# A nanobody against holo-[acyl-carrier-protein] synthase

The binder covered a largely helical surface of holo-[acyl-carrier-protein] synthase from Abyssicoccus albus. This surface combined a cluster of phenylalanines and isoleucines with a stretch rich in lysine and arginine, along with some acidic side chains and exposed loop backbone. All structures and binding outcomes here were predicted by computer, and none was measured.

Target sequence: MIVGVGTDITTVSRFERIIEKNARFAAKILTPSELSVYNDKKGMNQLQYLAGRFAVKEAVAKAFGTGIGELNFQHIECLNNELGAPIVNVINNRIDSRYHNLMIHASISHNEDQVVAFVVIEEECVE

Starting nanobody (VHH, 124 residues): QVQLVESGGGLVQAGDSLRVSCAGSGFWSDIPLLGWFRQAPGKEREFVASIFFSVQKYYADSVRGRFTISRDNAESMMYLQMNSLKPEDTAVYYCAATDDDPDDLVSPDQYKYWGQGTQVTVSS

Predicted structure:
């Protein structure tokens, strides 16, 4: 059963401006594992990675609305599987009031200057 | 440079709802931290709510569960929806923002830009 959908669109160049004023921004948005991937990238690929992860996390927050309590950027992790697909997990013990099998599906697309993330949150029906 | 203008204050009765708004200028979507503070007569300005981008929301204990902060980047707006209002909520409500790199999300010294305030009065 789908319990929420969310989308976010953002401009990659936005993050160049944000990082200039906020040296700790990437570390605030990205989990340690995501930050490791980010730091291995350079140039536009690095900005696109940051923008993509930001967009996914914004979309996840929209898909949950007010239903998951205290959510922050460090509680949402988006890495890639062996096939390159985004794998999203919520890693917050406070969210364990929702012990159900929530599955988060994400798709990320970009061109040179735009990133869009689309998120569907699904709950397995136990019946 | 960010300019902030509050609106939507007024006189309401206990138990009522009210939404106050903050209109902003500049690159609104790039501003990481937005917040609401309030100041009752004879008291210090106190934290009410803040939002870090669109994901992280924080509330003072006295308003948690009754107030909801939100932002609308397309309209360059921030909102505070106030439900189940109490006489103790009577104050001037201030919109605040910073485009700097905040250390915490609740301390007033983290906020660089401030509005002029809007009066909310809750009668019994």
């Amino acid at each position: 059963m789908i319990v929420g959908v969310g989308t976010d669109i953002t401009t990659v160049s936005r993050f160049e401006r944000i990082i200039e004023k906020n040296a700790r921004f990437a570390a605030k948005i990205l989990t340690p594992s995501e930050l490791s991937v980010y730091n291995d990238k350079k140039g536009m690929n690095q900005l696109q990675y940051l923008a993509g992860r930001f967009a996914v996390k914004e979309a996840v927050a929209k898909a949950f609305g007010t239903g998951i309590g205290e959510l922050n950027f460090q509680h949402i992790e988006c890495l890639n599987n062996e096939l390159g697909a985004p794998i999203v997990n919520v890693i917050n013990n406070r969210i364990d009031s929702r012990y159900h099998n929530l599955m988060i599906h994400a798709s990320i697309s970009h061109n040179e200057d735009q990133v869009v993330a689309f998120v569907v949150i699904e709950e397995e029906c136990v019946e | 440079q960010v300019q902030l203008v509050e609106s939507g204050g007024g006189l309401v009765q206990a138990g009522d709802s009210l939404r106050v708004s903050c209109a902003g200028s500049g690159f609104w979507s790039d501003i990481p931290l937005l917040g609401w503070f309030r100041q009752a007569p004879g008291k210090e300005r106190e934290f009410v709510a803040s939002i870090f981008f669109s994901v992280q929301k924080y509330y003072a204990d006295s308003v948690r569960g009754r107030f909801t902060i939100s932002r609308d980047n397309a309209e360059s707006m921030m909102y505070l929806q106030m439900n189940s209002l109490k006489p103790e909520d009577t104050a001037v409500y201030y919109c605040a923002a910073t485009d700097d790199d905040p250390d915490d999300l609740v301390s007033p010294d983290q906020y660089k830009y401030w509005g002029q305030g809007t009066q909310v009065t809750v009668s019994s």

Numbering is sequential along each chain, with no antibody scheme applied. Residues belong to the binder unless marked as the target's.

In the starting model, CDR1 lay against target Arg14, Arg17 and Ile18, CDR2 covered the phenylalanine cluster, and CDR3 ran along target Lys21 to Lys28. Each mutant was made from the running best and compared with it.

## 1. p.Phe53Glu

The CDR2 substitution p.Phe53Glu was predicted to be roughly binding-neutral. Phe53 had rested against target Ile18, Phe25, Phe54 and Phe73. Glutamate kept the aromatic neighbours, lost target Ile18 and formed a salt bridge with target Arg14, while Asp30 lost its own bridge to that arginine. Its methylene groups and new charge pairing may have made up for the missing ring. The starting design remained the running best.

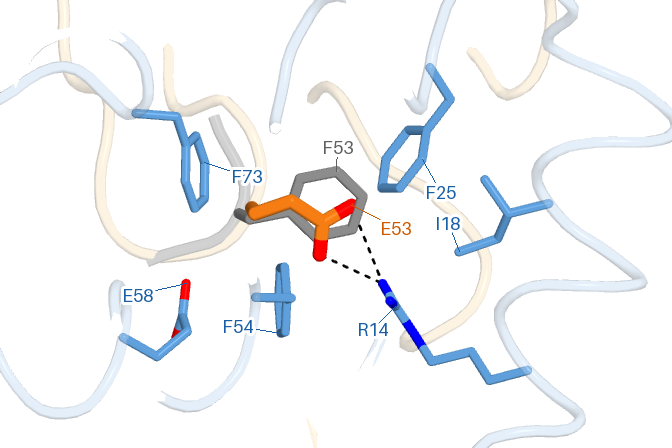
Close-up of p.Phe53Glu, with the old side chain gray, the new one orange, and target residues including Arg14, Phe25 and Phe73 blue. Here and below, any dashes link polar atoms that lie close in one sampled model; the discussion ignores those that don't recur across predictions.

## 2. p.Phe52Leu + p.Gln56His + p.Asp101Trp

With p.Phe52Leu + p.Gln56His + p.Asp101Trp, the modelled binder held the target far less firmly. No reliable pose emerged, so the new contacts were unknown. In CDR2, Phe52 and Gln56 had touched target Phe73; in CDR3, Asp101 had paired with target Arg24 and Lys28. Tryptophan could not supply that charge, but no single substitution could be blamed, and none was kept.

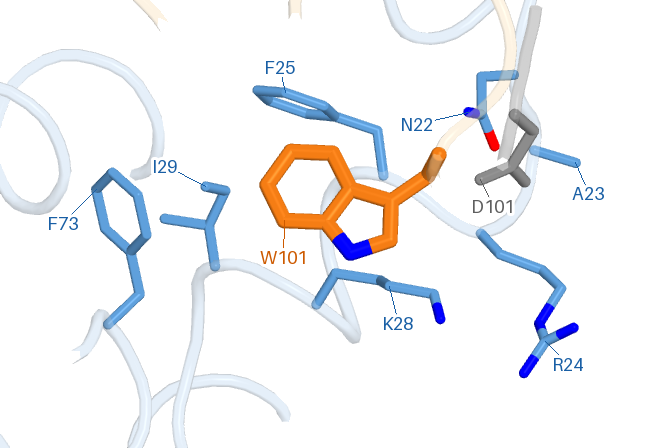
The p.Asp101Trp site with target Asn22, Arg24, Phe25 and Lys28.

## 3. p.Asp100Glu

Versus the running best, p.Asp100Glu was predicted to bind better. Both the old and the new CDR3 side chain only grazed target Lys21 and Asn22. Elsewhere, Lys112 no longer sat close to the like-charged target Lys21. Less repulsion may have helped, though the direct contacts did not explain the gain. This mutant became the running best.

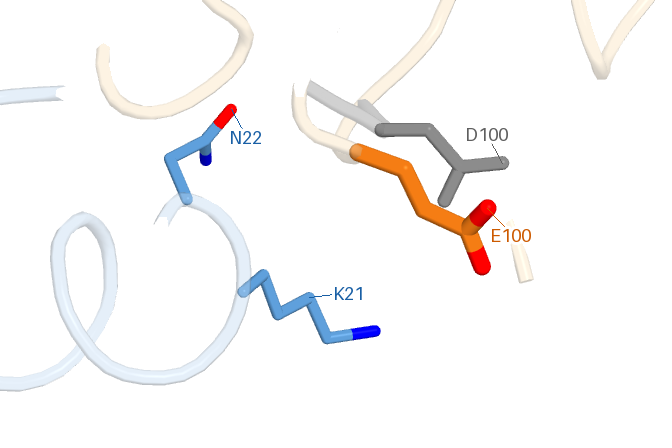
The p.Asp100Glu site with target Lys21 and Asn22.

## 4. p.Gln56Asn

Carrying p.Gln56Asn, the binder was expected to bind the target more readily. The shorter CDR2 amide still lay against target Asn72 and hydrogen-bonded to the backbone of target Phe73, but stopped packing against that residue. Phe52 gained contact with target Ile29, while Pro102 lost a backbone hydrogen bond to target Arg24. Keeping the polar contact with less bulk may have let CDR2 settle better. Asn56 was carried forward.

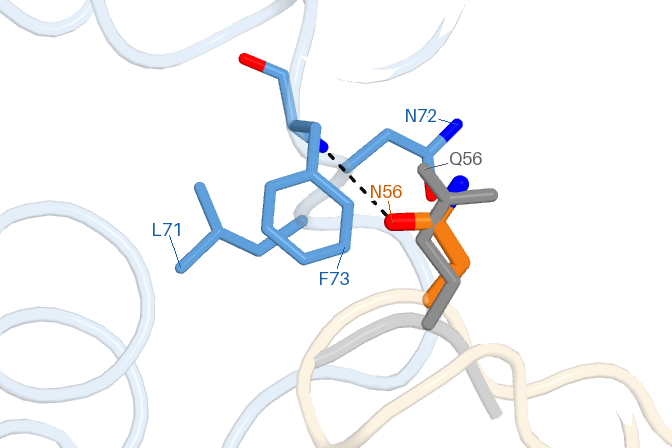
The p.Gln56Asn site with target Leu71, Asn72 and Phe73.

## 5. p.Leu33Ala + p.Phe52Tyr + p.Pro102Val

The combination p.Leu33Ala + p.Phe52Tyr + p.Pro102Val was a predicted gain for binding. Position 33 in CDR1 had no lasting target contact before or after. Tyr52 kept an aromatic ring against target Lys28 and Phe73 but lost target Ile29, and Val102 in CDR3 preserved the backbone hydrogen bond to target Lys28. Asp101 lost a bond from its backbone to target Arg24. These contacts did not account for the improvement, and all three substitutions entered the running best together.

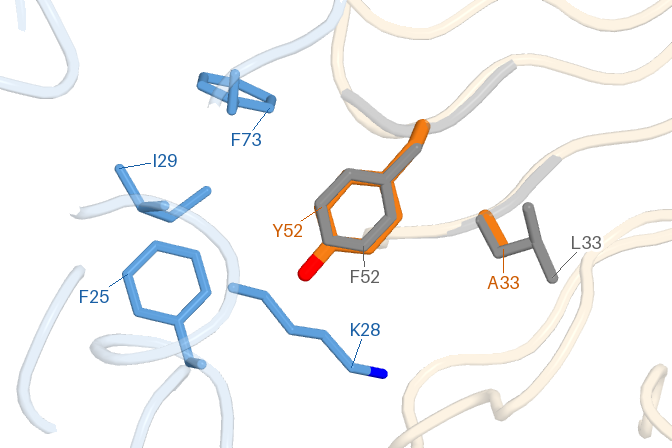
The p.Phe52Tyr + p.Leu33Ala sites with target Phe25, Lys28, Ile29 and Phe73.

## 6. p.Phe53Ser

With p.Phe53Ser, the binder was computed to hold the target much less firmly. Serine still touched target Phe54 and Phe73 but fell short of target Ile18 and Phe25, and Asp30 lost its salt bridge to target Arg14. Unlike glutamate, serine brought no replacement charge pair, and it probably left the hydrophobic patch underfilled. Phe53 stayed.

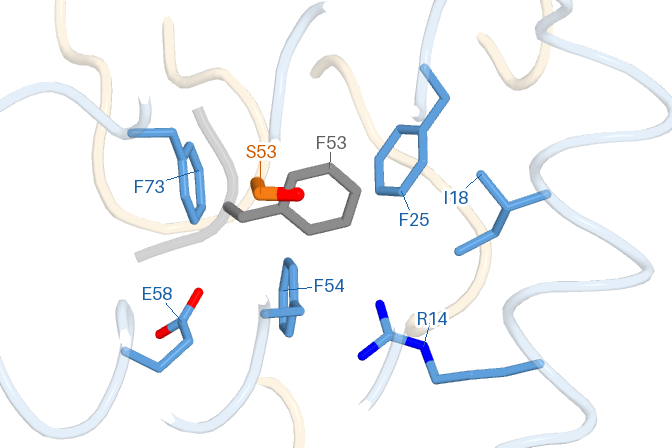
The p.Phe53Ser site with target Ile18, Phe25, Phe54 and Phe73.

## 7. p.Phe53Gly + p.Ser54Glu + p.Glu100Asp

Against the running best, p.Phe53Gly + p.Ser54Glu + p.Glu100Asp bound far worse in the prediction. Glycine gave up nearly all the packing of Phe53. Glu54 kept the backbone hydrogen bond to target Glu58 and reached target Lys62 for a salt bridge, but put negative charge near target Asp8 and Glu58. Asp100, still at the margin, reversed an earlier gain. Any of these could have contributed, and the mutant was dropped.

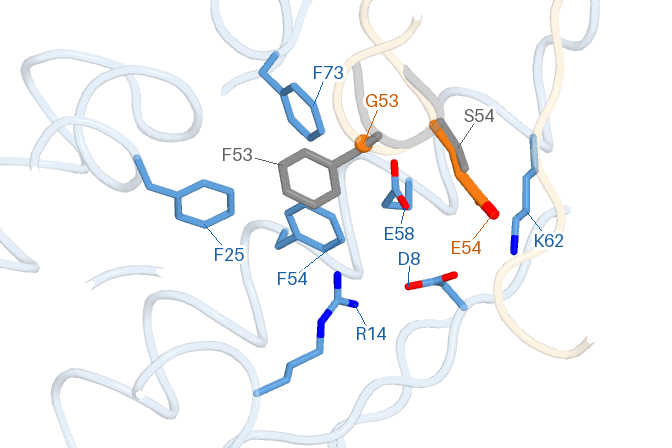
The p.Phe53Gly + p.Ser54Glu sites with target Asp8, Phe54, Glu58, Lys62 and Phe73.

## 8. p.Ser54Glu + p.Asn56Thr + p.Tyr58Lys

Given p.Ser54Glu + p.Asn56Thr + p.Tyr58Lys in CDR2, the binder was predicted to bind far less readily. Glu54 again sat near the like-charged target Glu58. Thr56 bonded to the backbone of target Leu71 in place of target Phe73. Lys58 formed a salt bridge with target Glu70, whereas tyrosine had only brushed target Asn72. Repulsion or the moved hydrogen bond may have outweighed the new pairing. The running best was unchanged.

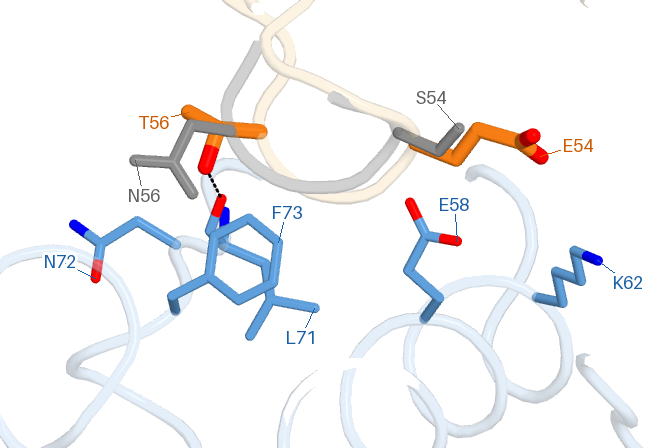
The p.Ser54Glu + p.Asn56Thr sites with target Glu58, Leu71, Asn72 and Phe73.

## 9. p.Tyr52Gly

The substitution p.Tyr52Gly was a large loss for predicted binding. The tyrosine had lain against target Lys28 and Phe73, and without it the binder could not be placed with confidence. Glycine removed that packing surface and may also have made CDR2 more flexible. Tyr52 was retained.

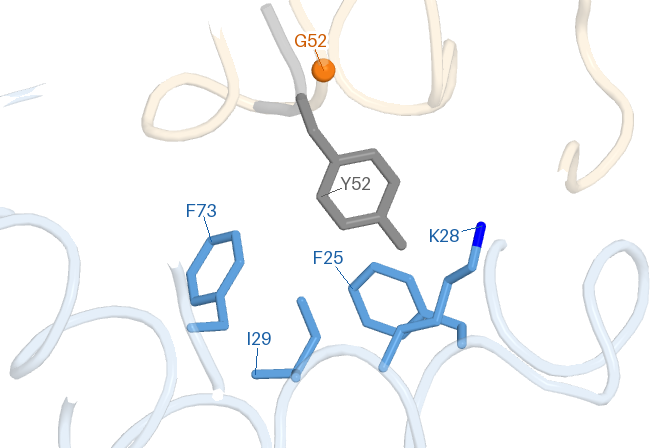
The p.Tyr52Gly site with target Phe25, Lys28, Ile29 and Phe73.

## 10. p.Tyr52Ser + p.Asn56Tyr + p.Asp99Tyr

With p.Tyr52Ser + p.Asn56Tyr + p.Asp99Tyr, the modelled binder held the target far less firmly. The pose shifted, and Ser52 scarcely reached target Phe73. Tyr56 packed against target Ala61, Asn72 and Phe73, but its hydrogen bond went to the backbone of target Lys57. In CDR3, Tyr99 still touched target Lys21 but lacked the salt bridge. The added rings apparently could not offset the lost ring and charge, although the effects were not separated. Nothing was carried forward.

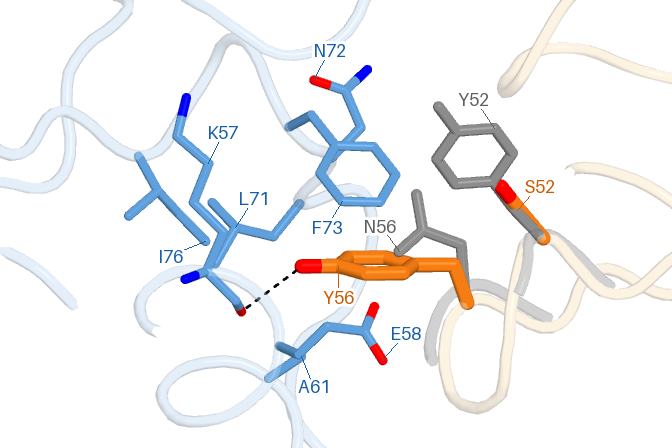
The p.Asn56Tyr + p.Tyr52Ser sites, with the old binder laid onto the new pose, beside target Lys57, Ala61, Asn72 and Phe73.

## 11. p.Phe53Thr

Versus the running best, p.Phe53Thr was computed to bind worse. Threonine kept contact with target Phe25, Phe54 and Phe73 but lost target Ile18, and Asp30 let go of target Arg14 and Ile18. The loss was smaller than with serine, perhaps because the extra methyl group preserved some packing against target Phe25. The substitution was not kept.

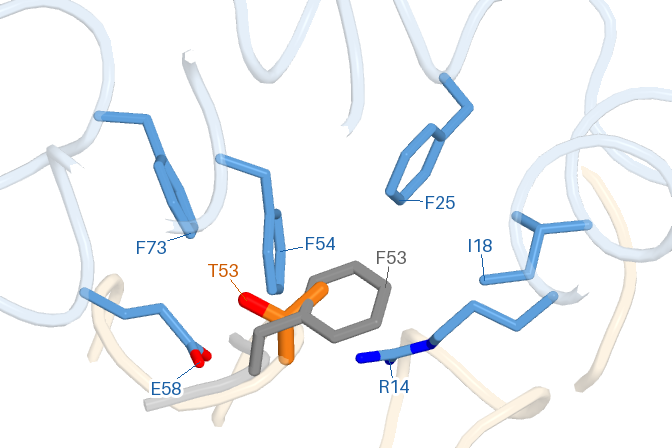
The p.Phe53Thr site with target Ile18, Phe25, Phe54 and Phe73.

## 12. p.Tyr52Val + p.Phe53Leu + p.Asp99Gly

Carrying p.Tyr52Val + p.Phe53Leu + p.Asp99Gly, the binder was expected to bind much less readily. The mutant lacked the neighbouring rings that had met target Phe73 and the carboxylate that had paired with target Lys21. Its pose was too uncertain to show whether aliphatic side chains could stand in for the rings, and it was set aside.

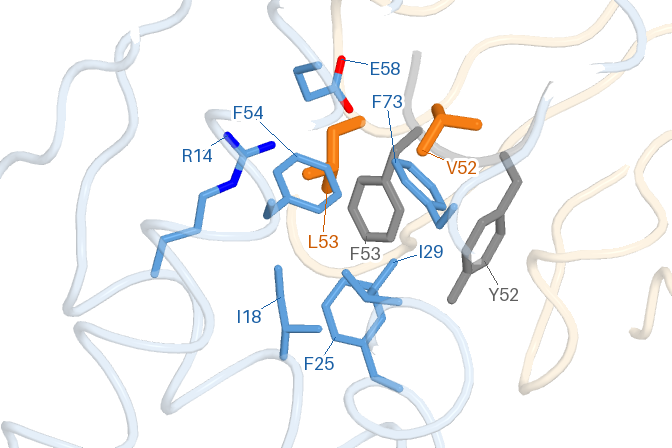
The p.Phe53Leu + p.Tyr52Val sites with target Ile18, Phe25, Ile29, Phe54 and Phe73.

## 13. p.Phe53Ile + p.Ser54His + p.Asn56His

The set p.Phe53Ile + p.Ser54His + p.Asn56His was a large predicted loss for binding. The old residues had met the phenylalanine cluster, target Glu58 and target Asn72. A branched side chain and two bulkier histidines may have fitted this surface poorly, but there was no dependable pose to check that against. The running best stood.

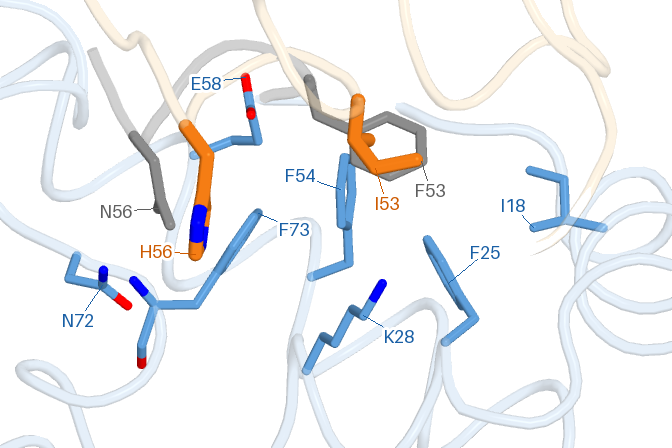
The p.Phe53Ile + p.Asn56His sites with target Phe25, Phe54, Asn72 and Phe73.

## 14. p.Asp101Ser

With p.Asp101Ser, the binder was predicted to hold the target far less firmly. Asp101 had formed a salt bridge with target Lys28 and hydrogen bonds to the backbone of target Ala23 and Arg24, besides engaging target Asn22. Serine reached only that asparagine, and Asp30 and Phe53 both lost target Ile18. A carboxylate can accept backbone hydrogen bonds while pairing with lysine, which probably anchored CDR3 as a hydroxyl could not. Asp101 stayed.

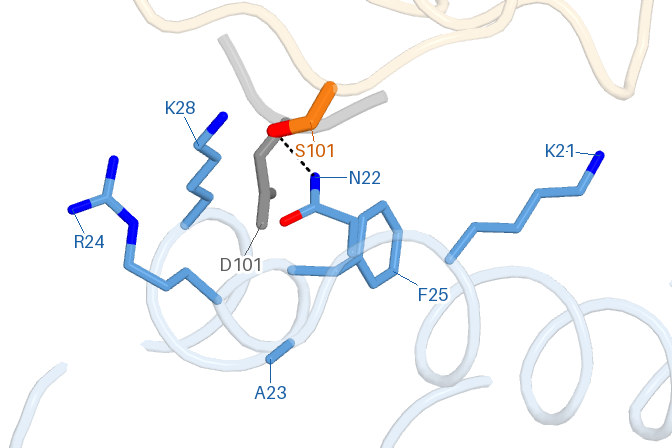
The p.Asp101Ser site with target Asn22, Ala23, Arg24 and Lys28.

## 15. p.Asp30Glu + p.Asp101Ser + p.Asp103Asn

Compared with the running best, p.Asp30Glu + p.Asp101Ser + p.Asp103Asn was modelled to bind far worse. The aspartates had all faced basic residues: Asp30 met target Arg14 and Arg17, Asp101 met target Lys28, and Asp103 met target Arg24. No trustworthy pose resulted. Since p.Asp101Ser had been very costly alone, the other two substitutions could not be judged. All were discarded.

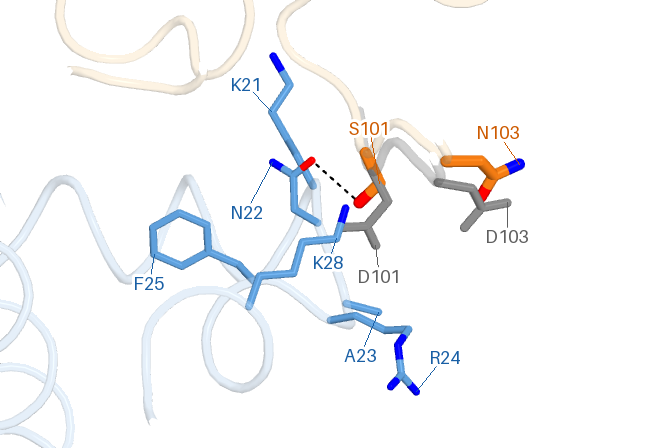
The p.Asp101Ser + p.Asp103Asn sites with target Asn22, Arg24 and Lys28.

## 16. p.Val55Leu

Given p.Val55Leu, the binder was expected to bind the target less readily. Val55 in CDR2 had nestled against target Glu58, Ala61, Asn72 and Phe73. Leucine exchanged target Glu58 for target Lys57 and kept the rest. As both side chains are hydrophobic, the compact shape of valine probably suited this spot better. Val55 was retained.

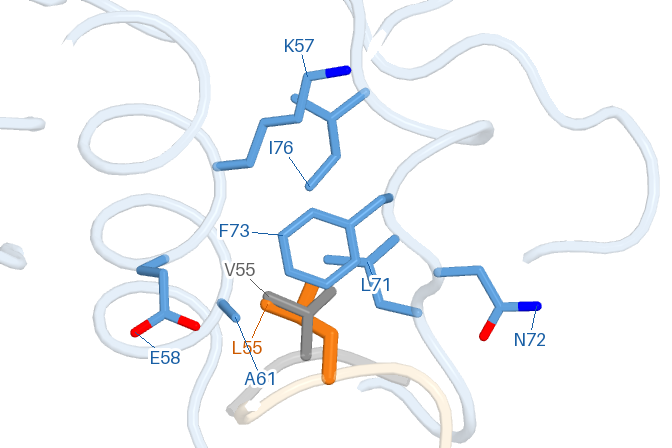
The p.Val55Leu site with target Lys57, Glu58, Ala61, Asn72 and Phe73.

## 17. p.Tyr52Asp

The substitution p.Tyr52Asp was a large loss for computed binding. The ring that had leaned on target Lys28 and Phe73 was gone, and the binder's placement became uncertain. Together with the glycine result, this suggested that the position needed packing bulk, which a short acid could not supply even with a lysine nearby. Tyr52 stayed.

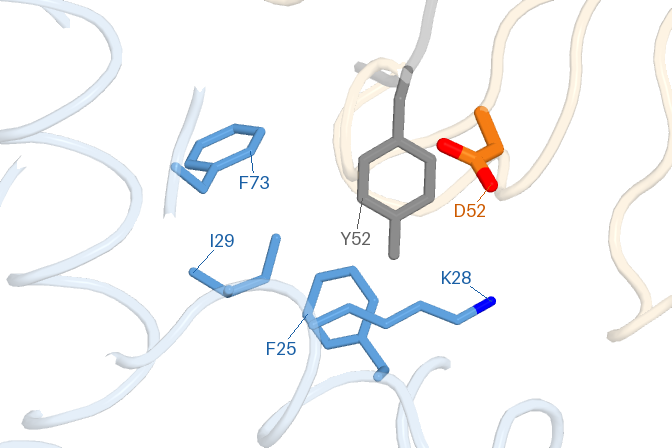
The p.Tyr52Asp site with target Phe25, Lys28, Ile29 and Phe73.

## 18. p.Val55Thr

With p.Val55Thr, the modelled binder held the target much less firmly. Threonine still touched target Ala61, Asn72 and Phe73, and hydrogen-bonded to target Glu58 where valine had packed. Elsewhere, Asp30, Asp99 and Asp101 lost contacts. The two side chains are similar in shape, so the cost of burying a hydroxyl may have exceeded what the new bonds returned. The mutant was not kept.

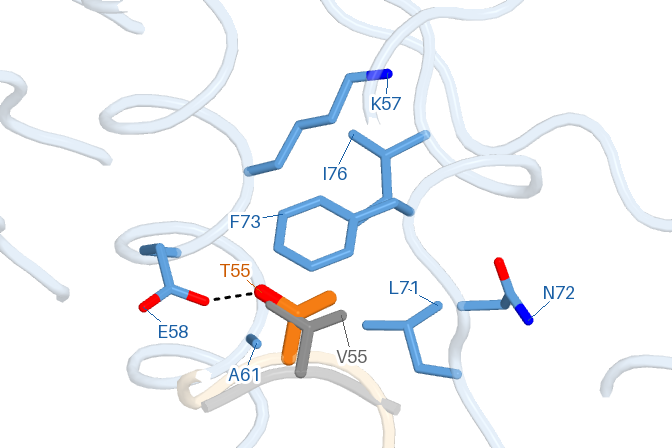
The p.Val55Thr site with target Glu58, Ala61, Asn72 and Phe73.

## The final design

The overall best was mutant 5, which carried p.Leu33Ala + p.Phe52Tyr + p.Gln56Asn + p.Asp100Glu + p.Pro102Val relative to the start. It was predicted to bind far better than the starting design, and its interface was modelled with confidence.

Final sequence: QVQLVESGGGLVQAGDSLRVSCAGSGFWSDIPALGWFRQAPGKEREFVASIYFSVNKYYADSVRGRFTISRDNAESMMYLQMNSLKPEDTAVYYCAATDEDVDDLVSPDQYKYWGQGTQVTVSS

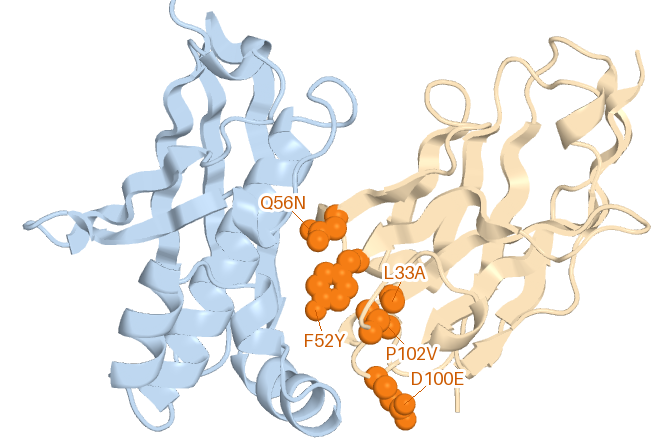
The whole final complex, with the target pale blue, the binder pale orange and the side chains that differ from the start as orange spheres.

## What this target wants from a binder

In CDR2, the predictions favored hydrophobic cover around target Phe73: an aromatic ring at 52, phenylalanine at 53 and a compact, nonpolar valine at 55. Glutamate was tolerated at 53 in the starting design, where it reached target Arg14. Asparagine was preferred to glutamine at 56, bonding to the target backbone.

Along the target's basic stretch, the predictions favored acidic side chains, most clearly Asp101, with glutamate preferred to aspartate at 100. Asp30, Asp99 and Asp103 also formed salt bridges, though none was tested alone.

The predictions argued against glycine or aspartate at 52, small polar residues at 53, leucine or threonine at 55, and removing the carboxylate at 101. An acid at 54, beside target Glu58, also looked unfavorable, but appeared only in combinations.